# Editing a minibinder against a TetR-like protein

The target is a TetR-like C-terminal domain-containing protein from Bacillales.

Target sequence: MEAFKQLFKSKIAAVESTTPEVALRQGWDDYVRFAAARPRIYAAMMGRLLEGAHIEAADQSYQTLVQNIQRVADEGKLAVSVQAAADLVWASANTASWLYVTAQIRKAPPPQLNVVELIRESVMQIILIQKPDADSK

Starting binder: SDQKERVRAAADRLADALEEDGLPDISEEEAIRFLSAMSRYFAQRGSPDAAIFLDALAEFYRESLRRR

All structures and binding effects here come from computation rather than experiment.

## Round 1: Glu30Leu

Can leucine replace the binder's Glu30, which forms a salt bridge from helix 2 to target Arg106?

Predicted affinity decreases sharply. Leu30 only grazes target Trp98, and binder Ile26 now rests against Arg106. Losing the charge pair probably hurts.

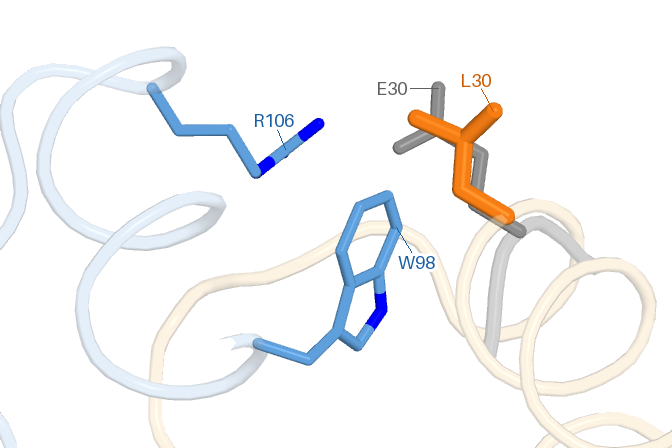
Glu30Leu, with the old side chain gray, the new one orange, and target Trp98 and Arg106 blue. Here and below, any dashes link polar atoms that lie close in one sampled model; only those that persist from model to model count as bonds in the text.

## Round 2: Glu30Leu and Leu54Val

What if Glu30Leu comes with a shorter side chain at helix 3's Leu54, which touches target Ala91?

The pair is predicted to be very damaging, and no reliable complex emerges. Glu30Leu is costly alone, so valine's share is unclear.

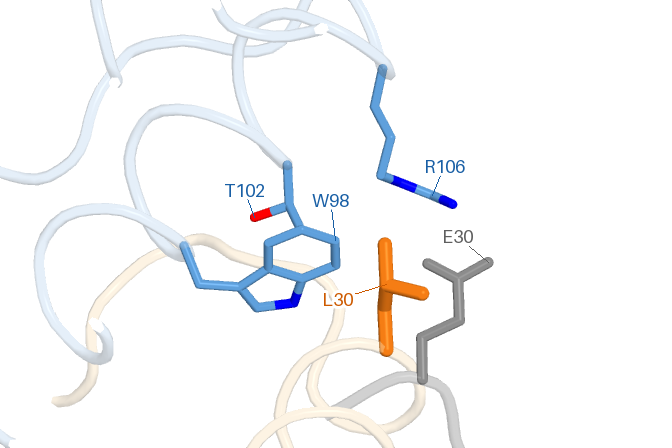
Glu30Leu beside target Trp98, Thr102 and Arg106.

## Round 3: Arg6Phe and Arg45His

Binder Arg6 hydrogen-bonds to the backbone of target Ile126, while binder Arg45 engages target Tyr62, Gln83 and Asp87. What happens when both become rings?

Predicted affinity decreases greatly, and the binder's placement becomes uncertain. Both replacements lack arginine's reach and dependable charge, so either could be responsible.

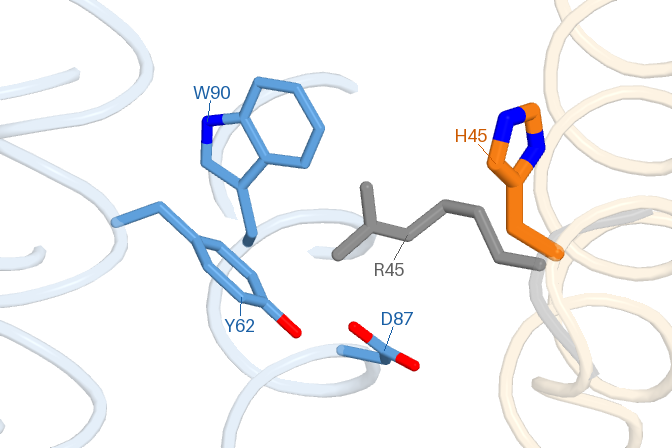
Arg45His with target Tyr62, Asp87 and Trp90.

## Round 4: Ile26Asn and Leu54Asp

How do polar residues fare at the binder's loop residue Ile26 and at Leu54, which lie against target Trp98 and Ala91 respectively?

Together they are predicted to be highly damaging. No trustworthy pose results, perhaps because burying polar groups at hydrophobic contacts is costly.

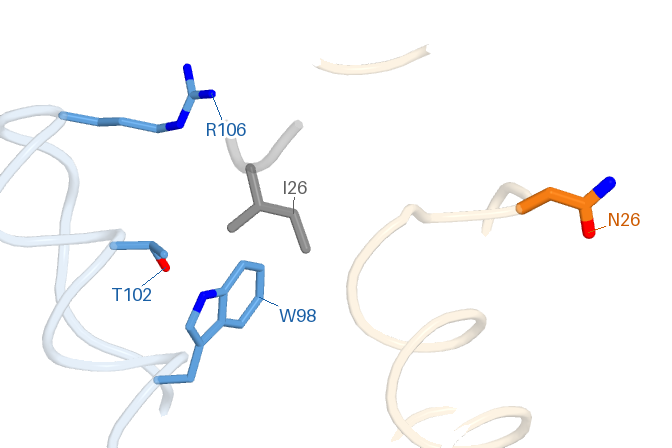
Ile26Asn, overlaid on the earlier pose, near target Trp98, Thr102 and Arg106.

## Round 5: Asp25Ala and Ile26Leu

Binder Asp25 touches target Ala108 and hydrogen-bonds through its backbone to target Arg106. What comes of editing it along with Ile26, the neighbor of target Trp98?

Predicted affinity decreases. Ala25 makes no lasting contact and Leu26 shifts to target Thr102, suggesting a less snugly seated loop.

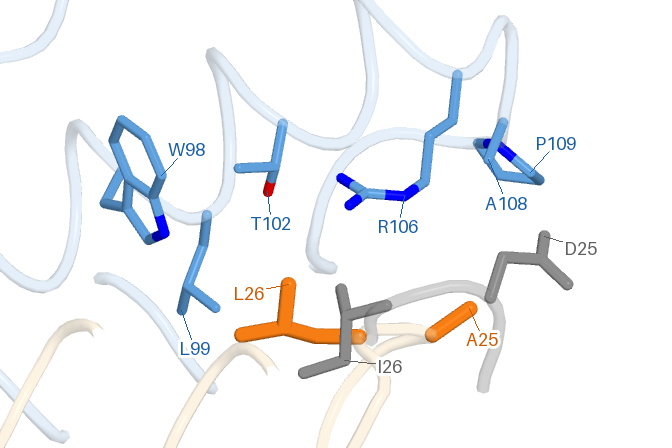
Asp25Ala and Ile26Leu near target Trp98, Thr102, Arg106 and Ala108.

## Round 6: Ala31Phe and Ala50Arg

Is there room to enlarge binder Ala31, against target Trp98, and helix 3's Ala50, against target Asp87?

The combination is predicted to be severely damaging, leaving the binding arrangement unresolved. Either bulky side chain might hold the surfaces apart.

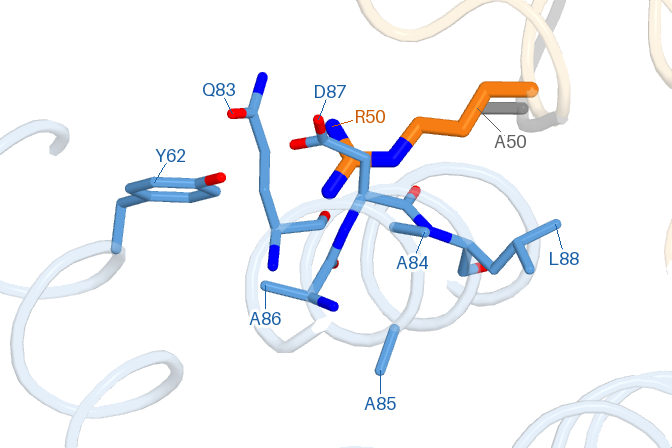
Ala50Arg, overlaid on the earlier pose, near target Gln83, Asp87 and Leu88.

## Round 7: Ile26Met and Tyr61Leu

What if methionine takes binder Ile26's place against target Trp98, while leucine replaces helix 3's Tyr61, which brushes target Leu99?

Predicted affinity decreases steeply. Met26 moves to Leu99, Leu61 has no consistent partner, and binder Tyr41 leaves target Trp90. Lost tryptophan packing may contribute, though neither edit is isolated.

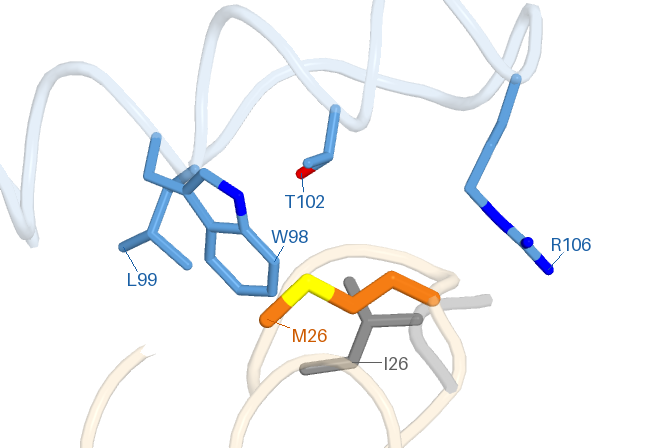
Ile26Met among target Trp98, Leu99, Thr102 and Arg106.

## Round 8: Leu57Tyr

Binder Leu57, in helix 3, scarcely reaches target Thr95. What does a longer tyrosine do?

It is predicted to be very damaging. The binder cannot be placed reliably, possibly because the rigid ring crowds its surroundings.

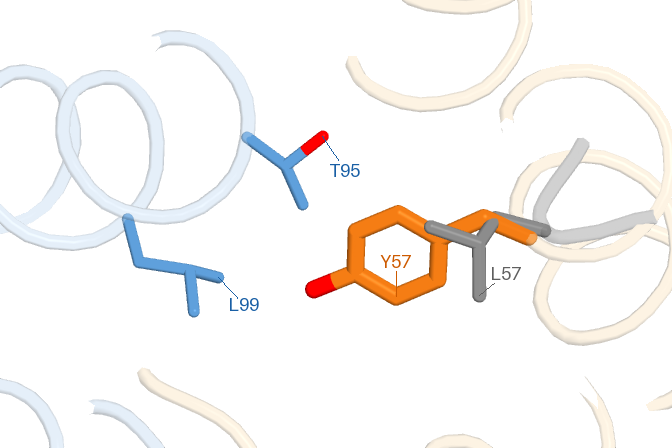
Leu57Tyr beside target Thr95 and Leu99.

## Round 9: Ala50Lys

How does a positive charge fare at binder Ala50, next to the target's acidic Asp87?

Predicted affinity decreases sharply, with no dependable pose. Lysine's size may outweigh any charge attraction.

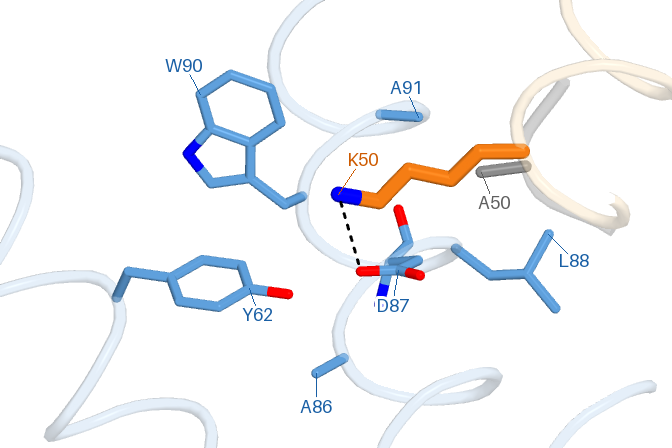
Ala50Lys near target Asp87, Leu88 and Ala91.

## Round 10: Phe34Glu

Can glutamate stand in for helix 2's Phe34, which nestles against target Met46, Leu50 and Trp98?

The edit is predicted to be damaging. Glu34 keeps only Trp98, although binder Ala17 gains target Leu118. A carboxylate probably suits this hydrophobic patch poorly.

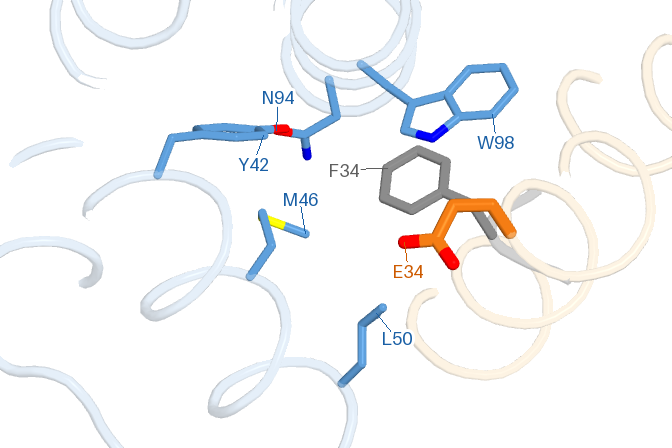
Phe34Glu with target Met46, Leu50 and Trp98.

## Round 11: Ala50Gln

Would uncharged glutamine suit binder Ala50's spot against target Asp87?

Predicted affinity decreases greatly, and the complex is poorly defined. Since glutamine is neutral, size looks a likelier cause than charge.

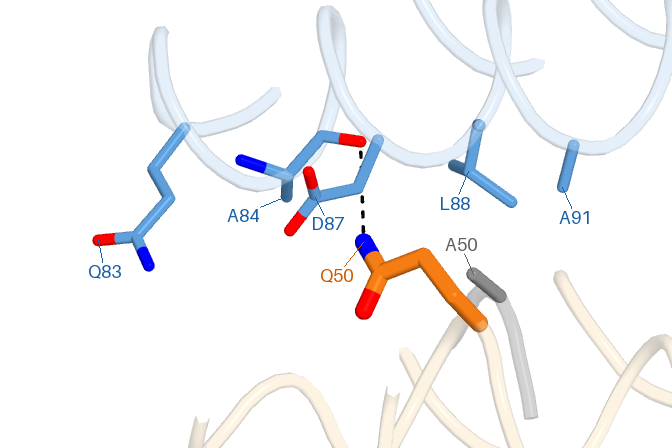
Ala50Gln near target Ala84, Asp87 and Leu88.

## Round 12: Ala50Ile

What about hydrophobic isoleucine where binder Ala50 meets target Asp87?

This too is predicted to be severely damaging, with no convincing fit, perhaps because the branched side chain needs more room. The starting binder remains the working design.

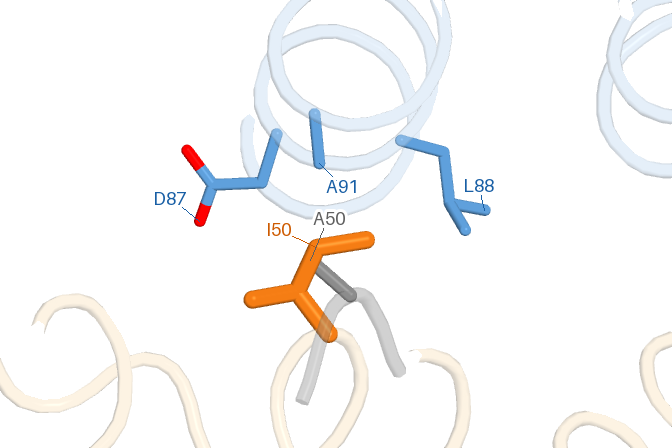
Ala50Ile beside target Asp87, Leu88 and Ala91.

## Round 13: Ser27Asp

Ser27, in the binder's loop, lightly touches target Trp98 and Arg106. What does aspartate do here?

Predicted affinity increases, and the edit enters the working design. Asp27 still only skims those residues, but binder Ala17 gains target Leu118 and binder Pro24 gains target Leu99. Negative charge near Arg106 may help settle the loop.

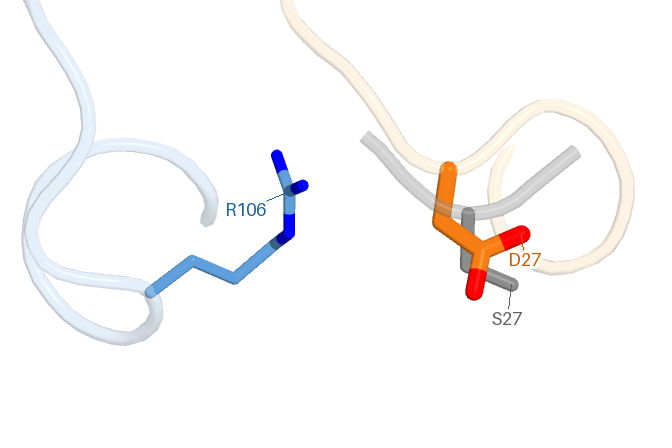
Ser27Asp beside target Arg106.

## Round 14: Ile26Trp and Glu30Tyr

Binder Ile26 now contacts target Trp98 and Leu99, and binder Glu30 leans on Trp98. How do aromatic replacements fare?

They are predicted to be highly damaging together. Trp26 meets target Leu99 and Ala103, and Tyr30 meets target Trp98 and Thr102. However, binder Pro24 leaves Leu99, and binder Asp25 loses its hydrogen bond and salt bridge to target Arg106. The rings probably displace the loop.

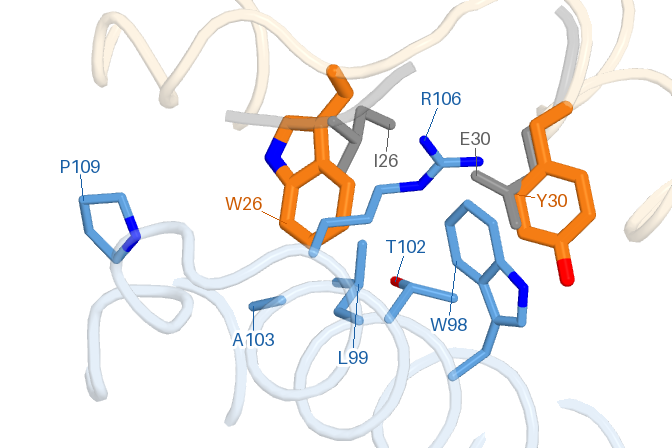
Ile26Trp and Glu30Tyr among target Trp98, Leu99, Thr102, Ala103 and Arg106.

## Round 15: Ala17Asn and Asp49Leu

What follows from editing helix 1's Ala17, against target Leu118, together with helix 3's Asp49, against target Leu88?

The pair is predicted to be advantageous and joins the working design. Both positions keep their partners, and binder Ser47 gains a hydrogen bond to target Gln83, though binder Val7 and Phe34 lose some packing. Leucine plausibly suits Leu88 better than a charge does, but neither edit is tested alone.

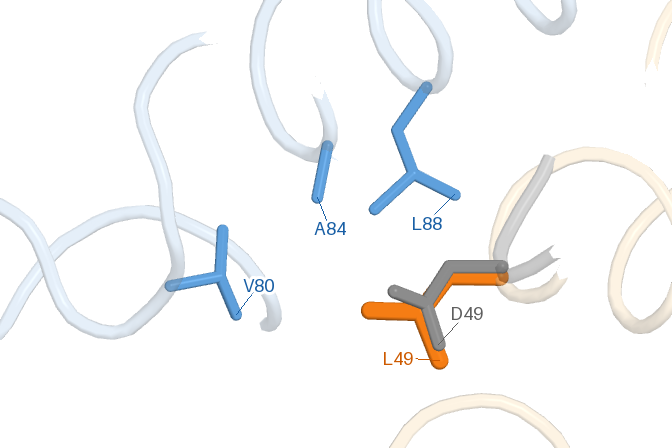
Asp49Leu near target Val80, Ala84 and Leu88.

## Round 16: Ala50Leu

With binder Ala50 now touching target Asp87 and Leu88, can it become leucine?

Predicted affinity decreases steeply, and no clear binding mode remains. As with the other enlargements here, crowding is the likely cause.

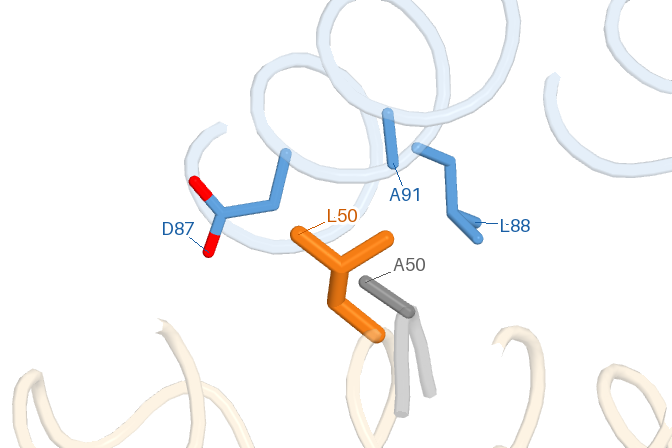
Ala50Leu with target Asp87, Leu88 and Ala91.

## Round 17: Leu35Asn

Helix 2's Leu35 makes only glancing contact with target Thr95. What does an amide change?

The edit is predicted to be tolerated, with affinity about the same, and the working design keeps leucine. Asn35 hydrogen-bonds to Thr95 and contacts form elsewhere, but the binder's loop loses packing against target Trp98 and Leu99. Gains and losses may cancel.

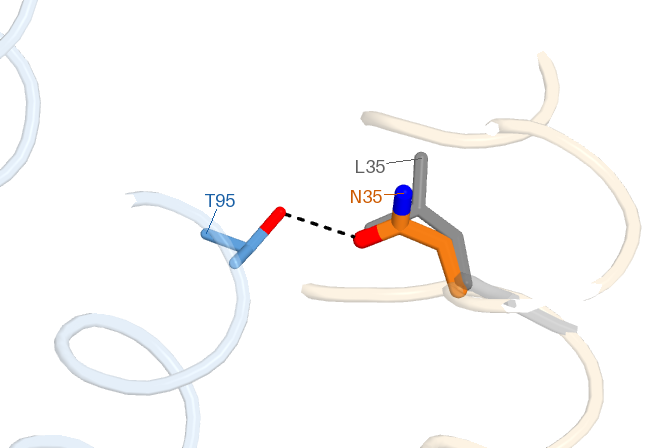
Leu35Asn beside target Thr95.

## What does this target want from a binder?

The best design carries Ala17Asn, Ser27Asp and Asp49Leu, and its predicted affinity is far above the starting binder's.

Final sequence: SDQKERVRAAADRLADNLEEDGLPDIDEEEAIRFLSAMSRYFAQRGSPLAAIFLDALAEFYRESLRRR

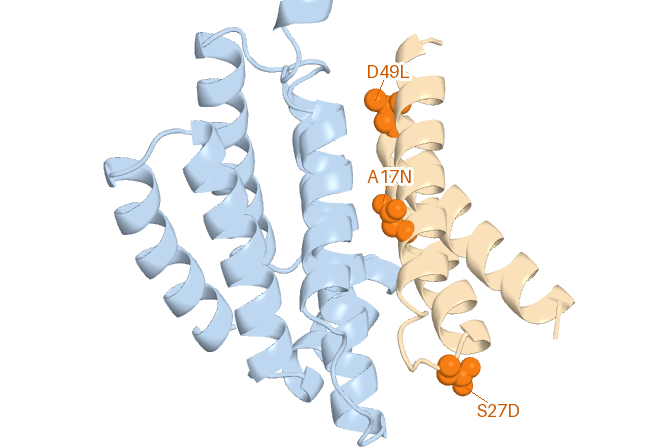
The final complex, with the target pale blue, the binder pale orange, and the side chains from Ala17Asn, Ser27Asp and Asp49Leu as orange spheres.

The predictions favor a broad hydrophobic face. Binder Val7, Ala10, Leu14 and Leu18 follow the target helix from Val115 to Ile126. Binder Ile26, Ala31 and Phe34 gather around target Trp98, while binder Met38, Tyr41, Phe42, Phe53 and Leu54 cover the region around target Leu50, Leu88, Trp90 and Ala91. Many of these positions are untested individually.

They also favor acidic binder residues at 25, 27 and 30 near target Arg106, and Leu49 together with Asn17. Binder Arg6, Asp21 and Ser47 supply modelled hydrogen bonds.

The predictions argue for keeping alanine at binder position 50, and against leucine at 30, glutamate at 34 or tyrosine at 57. Ile26 also seems best retained, although each of its replacements comes with a second edit.